Client: What chemical problem does this site on the Phycisphaerae peptidyl-prolyl cis-trans isomerase pose?

Consultant: It mixes aromatic and aliphatic side chains with charged and polar ones. A binder has to cover the greasy surface without stranding polar groups that would otherwise meet water. All structures and binding changes here are computed, not experimentally observed.

Client: The target sequence is: METAVAYPQAIIETDKGTITVELWDDVAPNHVKNMLDLGAKGFYDGLGFHRILDNFVIQGGCPNTKEGANGMPGTGGPGYNVNAEFNDKQHEEGVLSMARSADPNSAGSQFFICLSRGGCQHLDGEYTAFGKVIDGMDVVEAIAGVKKDGNGFPEGEMPRMTGGIKAVETA

The starting nanobody is: QVQLVESGGGLVQAGGSLRLSCAASGFPFRYYDMYWYRQAPGKEREWVAAIIVLSGTMEYADSVKGRFTISRDNAKNTVYLQMNSLKPEDTAVYYCYVKAGRDYWGQGTQVTVSA

Structure prediction before any mutation:
Amino acid sequence: METAVAYPQAIIETDKGTITVELWDDVAPNHVKNMLDLGAKGFYDGLGFHRILDNFVIQGGCPNTKEGANGMPGTGGPGYNVNAEFNDKQHEEGVLSMARSADPNSAGSQFFICLSRGGCQHLDGEYTAFGKVIDGMDVVEAIAGVKKDGNGFPEGEMPRMTGGIKAVETA
Amino acid sequence: QVQLVESGGGLVQAGGSLRLSCAASGFPFRYYDMYWYRQAPGKEREWVAAIIVLSGTMEYADSVKGRFTISRDNAKNTVYLQMNSLKPEDTAVYYCYVKAGRDYWGQGTQVTVSA
């Protein structure tokens, strides 16, 4: 009989509702640890989803998205890089994966959530998939539905992780 | 079928400018990272510039930074490379590249920079 794999879980608390994710610490242990460590420090508190591309992704977690920040949204990170942890997880709807520059080993704090398999399948093996939404996909779709400009930047109020990212305590 | 067709190459004097184009088809262009590479005779193909969709950045090799600009027009499915202040060492065949399940390369366009 199958045995269940007990993945750690986290809550992303947003101004549009709560997203619950499971985190694949077997295939992407450093990416999972990075998200949870940054969440525990309050790094994601008030950060926005600054890049929203229809039928593709919602992307957030840049410190330059915090209200009052002086840098350009999308250009910031936690001051260090996380090396790639490419794996066999497919980028399906609801999968969490890490943004990066052209250097595969340049991930920092910015992550994205896939909105469709068709839009994201080309990311398989090229970006580190590290988790998936297990509850609150309607919240993800609400974030995806805001008005945005031609570059995917929200034109009204940017959706924000108002409560940050918090590990779910286990019994 | 994925197709990449480069154009805009030619002969130009040092200090001059050229604009390369890459017409893309056969994939959902807007969501893909796009790259320019080049290959001089007898040398390995080297990366020149990239547009990375998820970072929202345009990135450049150190040898061309400040002189070359990559851009895209999603309505035309076209990637551009504006090359300014050209030097003889920029002489190469320039290739457009995308990873879309597998590696796809254009046929290349020759850029020759005379002294």

Numbering is sequential along each chain, with no antibody scheme. Where does the nanobody sit?

Consultant: Its CDR1 lies against the target's F56 and H122, CDR2 reaches from R51 and F112 to the S101 loop, and CDR3 meets E126. Each variant is compared with the parent, the best design so far.

Client: Is binding gained or reduced with Y31F plus V53R?

Consultant: Reduced, in the prediction. In the parent, CDR1's Y31 rests on the target's F56 and hydrogen-bonds to D54 and H122, while the backbone of CDR2's V53 bonds to the target's R51. The variant has no reliable placement. Losing a hydroxyl or bringing arginine near arginine could each be responsible.

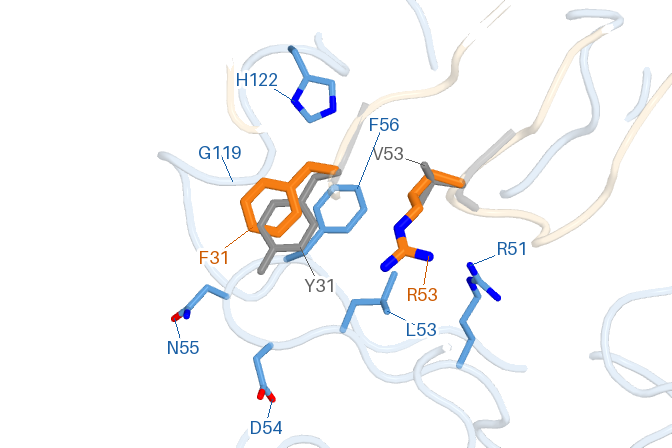
Y31F and V53R near the target's R51, D54, F56 and H122, with old side chains gray, new ones orange and target residues blue. These views use one predicted model apiece and draw its polar contacts as dashes; some don't hold up in repeat predictions, and the text doesn't count them.

Client: Do Y31Q and L54Y leave binding unchanged?

Consultant: No, predicted binding falls sharply. CDR2's L54 normally nestles among the target's F56, V57, F112, L123 and Y127. Tyrosine may crowd that pocket, and glutamine removes the ring at 31, but the pose is too uncertain to assign blame.

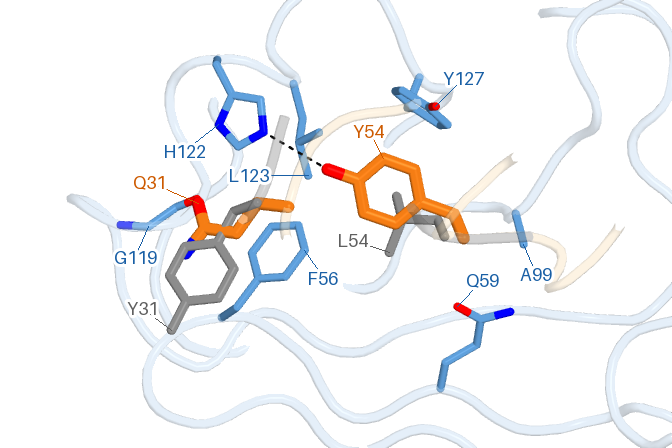
L54Y and Y31Q with the target's F56, Q59, H122, L123 and Y127.

Client: Characterise the effect of Y32H.

Consultant: Neutral: modelled binding is about the same. Either ring at this CDR1 position leans on the target's H122, so tyrosine seems to offer nothing special. The parent stays.

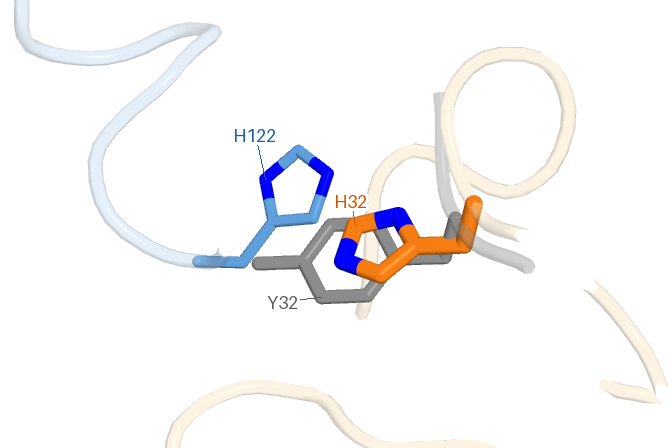
Y32H beside the target's H122.

Client: Is binding gained or reduced with Y32E?

Consultant: Neither; it is predicted to be essentially unchanged. Glutamate still touches the target's H122, but approaches the like-charged E126, and the binder's K99 loses its salt bridge to E126. That bridge may be worth little. The edit is not kept.

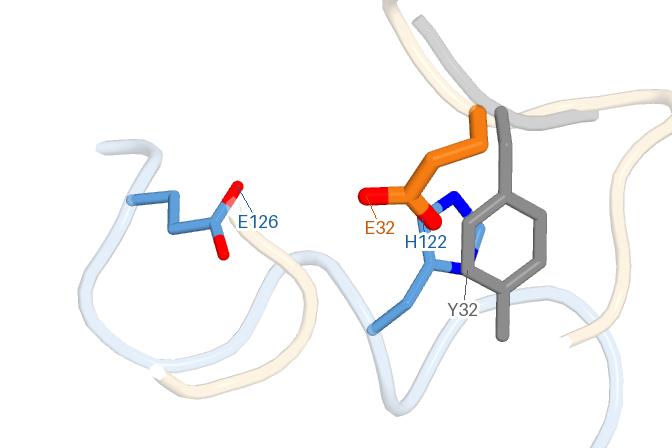
Y32E with the target's H122 and E126.

Client: Does G56N leave binding unchanged?

Consultant: No, computed binding goes up. Glycine in CDR2 only grazes the target's R51, whereas asparagine lies against it. A polar side chain plausibly adds contact while suiting a charged neighbour. This becomes the parent.

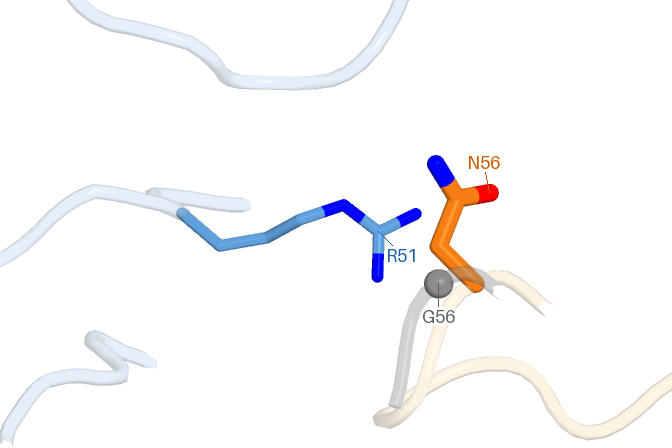
G56N beside the target's R51.

Client: How would you characterise D33S?

Consultant: Unfavourable: predicted binding suffers. CDR1's D33 hydrogen-bonds to the target's Y127, which serine hardly reaches. The shorter, neutral side chain probably cannot replace a carboxylate as the partner for that hydroxyl.

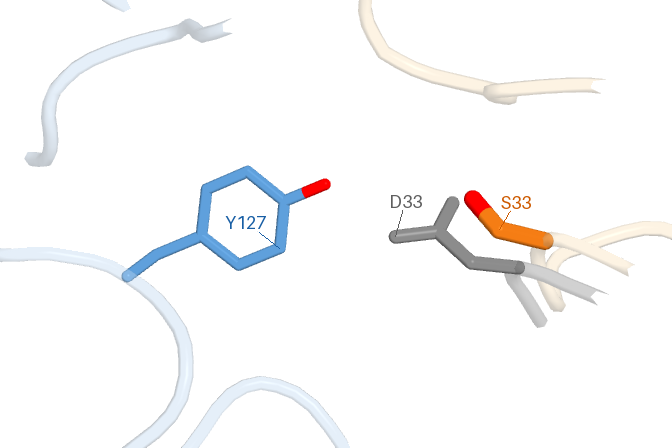
D33S beside the target's Y127.

Client: Is binding gained or reduced with Y32H plus A100S?

Consultant: Gained, by the prediction, and both edits carry forward. H32 keeps the contact with the target's H122, and CDR3's S100 brushes H122 where alanine has no steady partner. The binder's L54 also trades contact with V57 and L123 for Q59. Y32H alone is neutral on an earlier parent, which points to serine or the combination.

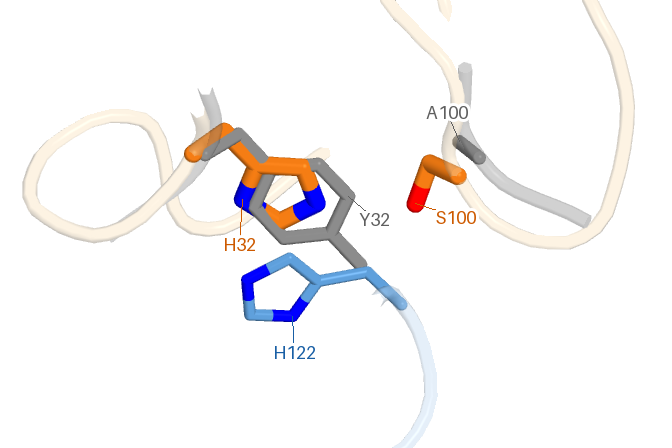
Y32H and A100S around the target's H122.

Client: Does S100D leave binding unchanged?

Consultant: No, modelled binding rises, making this the parent. Both side chains merely skim the target's H122, so the contacts don't explain the gain. A carboxylate might suit the polar surroundings.

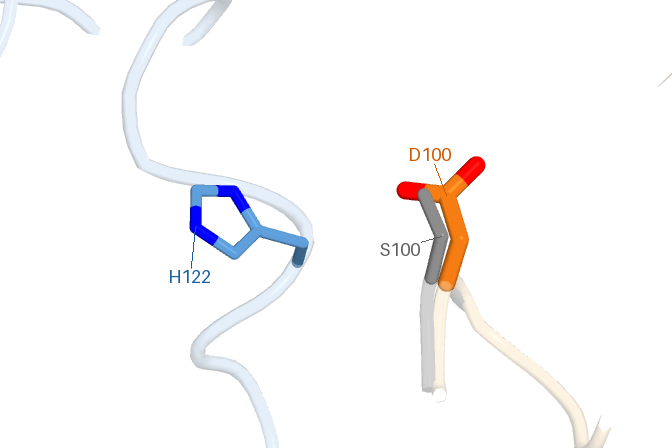
S100D near the target's H122.

Client: Characterise the effect of V53F.

Consultant: Strongly unfavourable in the prediction. Phenylalanine keeps the backbone bond to the target's R51 and adds contact with R51, L53 and F56. Meanwhile the binder's Y31 leaves the target's L53 and bonds to the D54 backbone. The new ring may displace its neighbour, so more contact need not mean a better fit.

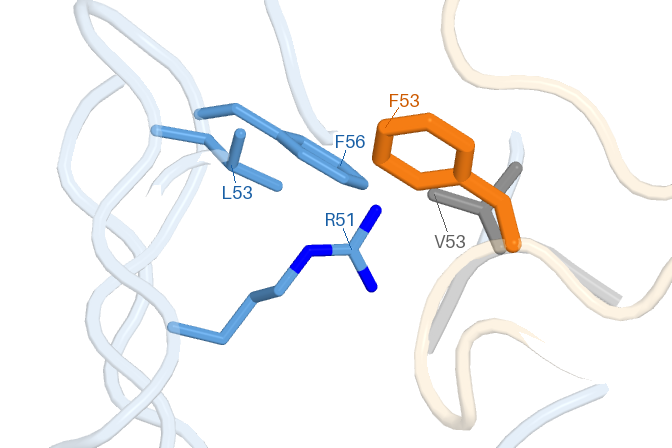
V53F with the target's R51, L53 and F56.

Client: Is binding gained or reduced with S55A plus K99V?

Consultant: Gained, as computed, and both enter the parent. CDR2's residue 55 stays in faint contact with the target's R100 and S101, but no longer G74. V99 touches the target's E126 without lysine's salt bridge, and the binder's L54 loses contact with Y127. Shedding polar groups may make the surface cheaper to bury, though neither edit can be credited separately.

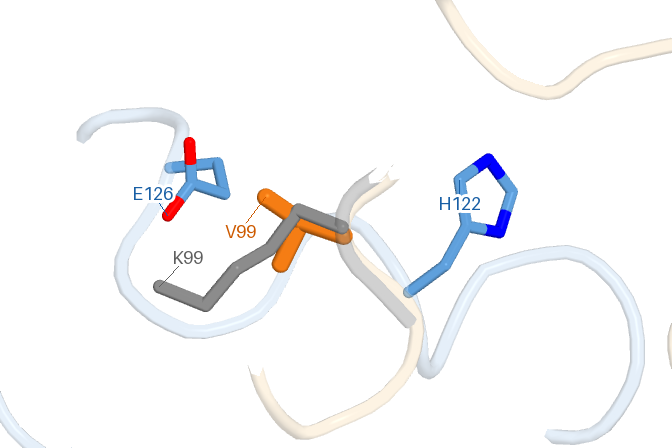
K99V with the target's H122 and E126.

Client: Do L54Q and D100L leave binding unchanged?

Consultant: No, predicted binding drops steeply, and no trustworthy pose emerges. In this parent, L54 sits against the target's F56, Q59 and F112, and D100 hydrogen-bonds to Q121. The edits put an amide into a largely greasy pocket and a hydrocarbon in place of a polar partner. Either could hurt.

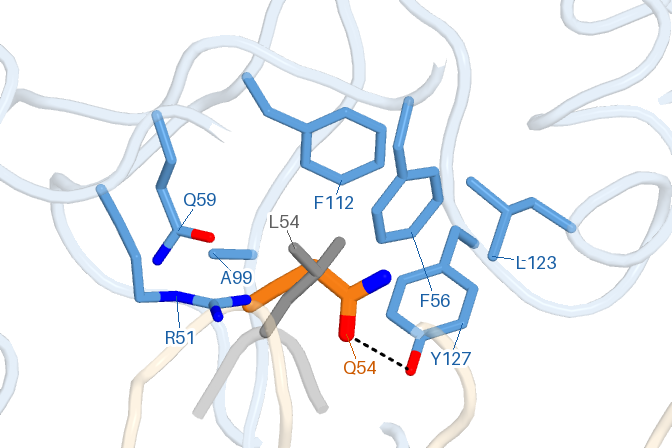
L54Q with the target's F56, Q59, F112, L123 and Y127.

Client: What is the effect of I52L?

Consultant: Unfavourable: modelled binding suffers greatly. Both isomers at this CDR2 position touch the target's S101 and A102. However, the binder's L54 shifts from Q59 toward V57 and L123, and Y31 gains a bond to the target's D54 backbone. Isoleucine's branching may help shape the loop, but the contacts don't account for so large a loss.

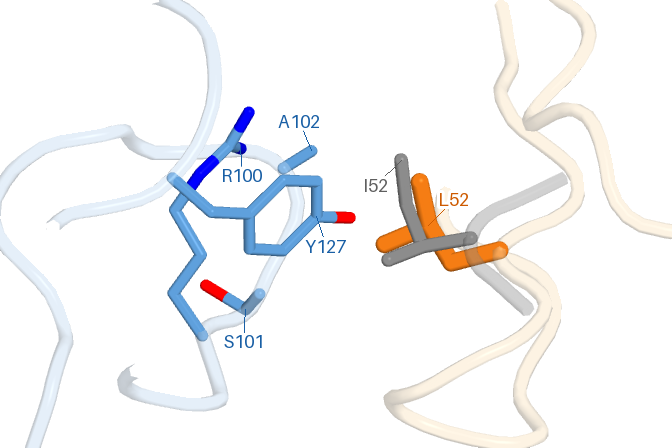
I52L with the target's R100, S101, A102 and Y127.

Client: Is binding gained or reduced with V53N?

Consultant: Greatly reduced, according to the prediction. Asparagine keeps the backbone bond to the target's R51 and adds a side-chain bond, while the binder's L54 exchanges contact with Q59 for Y127. Since phenylalanine also fares badly, valine's compact, branched shape may matter more than extra interactions.

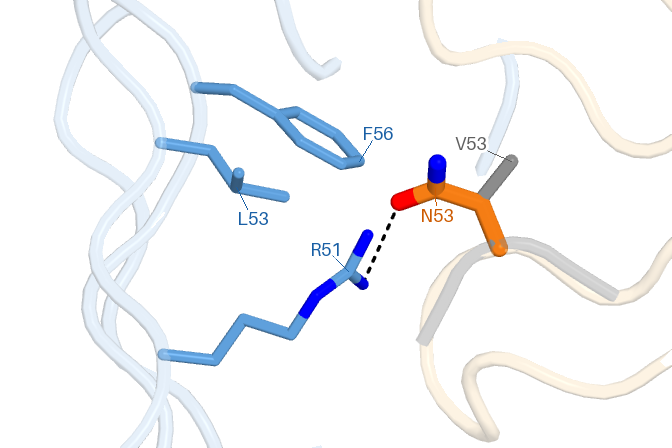
V53N with the target's R51, L53 and F56.

Client: Does Y31W leave binding unchanged?

Consultant: Yes, predicted binding is about level, so the parent stays. Tryptophan, like tyrosine, covers the target's L53 and F56 and keeps the backbone bond to H122. The binder's R30 gains a bond to the target's G150 backbone, with no evident net benefit.

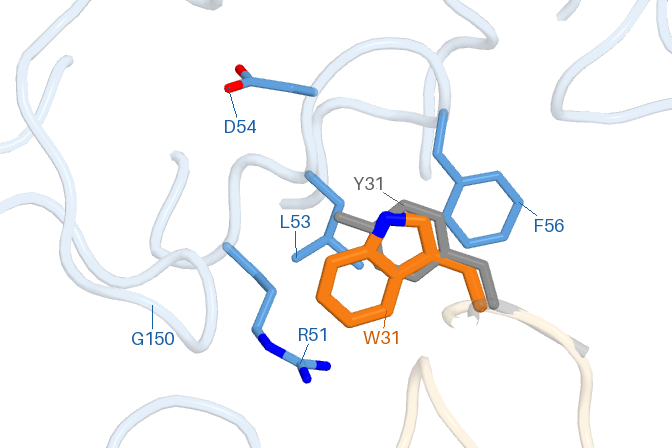
Y31W with the target's L53, D54, F56 and G150.

Client: Characterise D33I together with D100E.

Consultant: Very unfavourable in the computation, with no dependable pose. Isoleucine cannot make D33's hydrogen bond to the target's Y127, and the longer glutamate may misalign the bond to Q121. D33S makes position 33 a suspect, but this pair doesn't separate the effects.

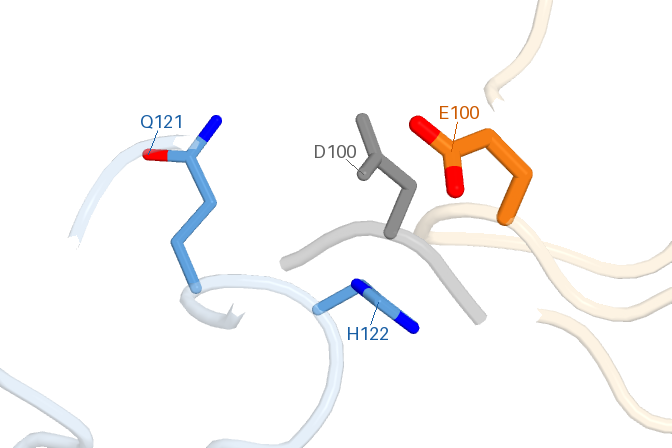
D100E near the target's Q121 and H122.

Client: Is binding gained or reduced with Y31L?

Consultant: Reduced, as modelled. Leucine keeps the target's F56 and the backbone bond to H122, but swaps L53 for G119, and the binder's L54 picks up Y127. A broad ring probably spans the target's L53 and F56 better.

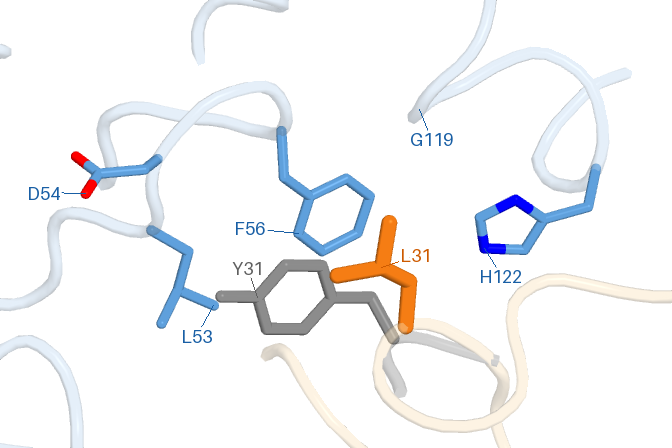
Y31L with the target's L53, F56, G119 and H122.

Client: Which design is best overall?

Consultant: The one carrying Y32H, S55A, G56N, K99V and A100D. Its predicted binding is far better than the start's, and its interface is modelled confidently.

Its sequence is: QVQLVESGGGLVQAGGSLRLSCAASGFPFRYHDMYWYRQAPGKEREWVAAIIVLANTMEYADSVKGRFTISRDNAKNTVYLQMNSLKPEDTAVYYCYVVDGRDYWGQGTQVTVSA

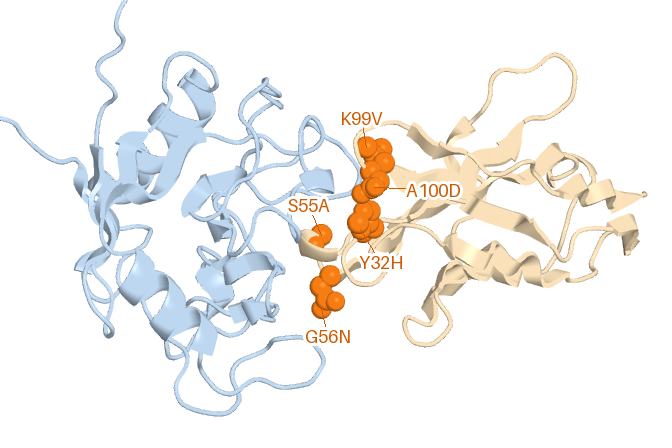
The final complex, with the target pale blue, the binder pale orange and side chains that differ from the start as orange spheres.

Client: What does this target want from a binder?

Consultant: The predictions favor tyrosine or tryptophan at binder position 31, covering the target's L53 and F56, and aspartate at 33 for Y127. In CDR2 they favor I52 against the target's S101 and A102, compact V53 bonding through its backbone to R51, and N56 alongside R51. Leucine at 54 fills the pocket by the target's F56 and F112, although its replacements come only in paired edits. The binder's E59 bonds to the A102 backbone throughout the comparison of start and finish, but is untested.

In CDR3 they favor aspartate at 100, near the target's Q121. Position 32 is tolerant, and V99 with A55 does well without a salt bridge to E126. Avoid bulk or polarity at 53, leucine at 31 or 52, and losing the carboxylate at 33. Here, preserving the fit appears to matter more than adding contacts.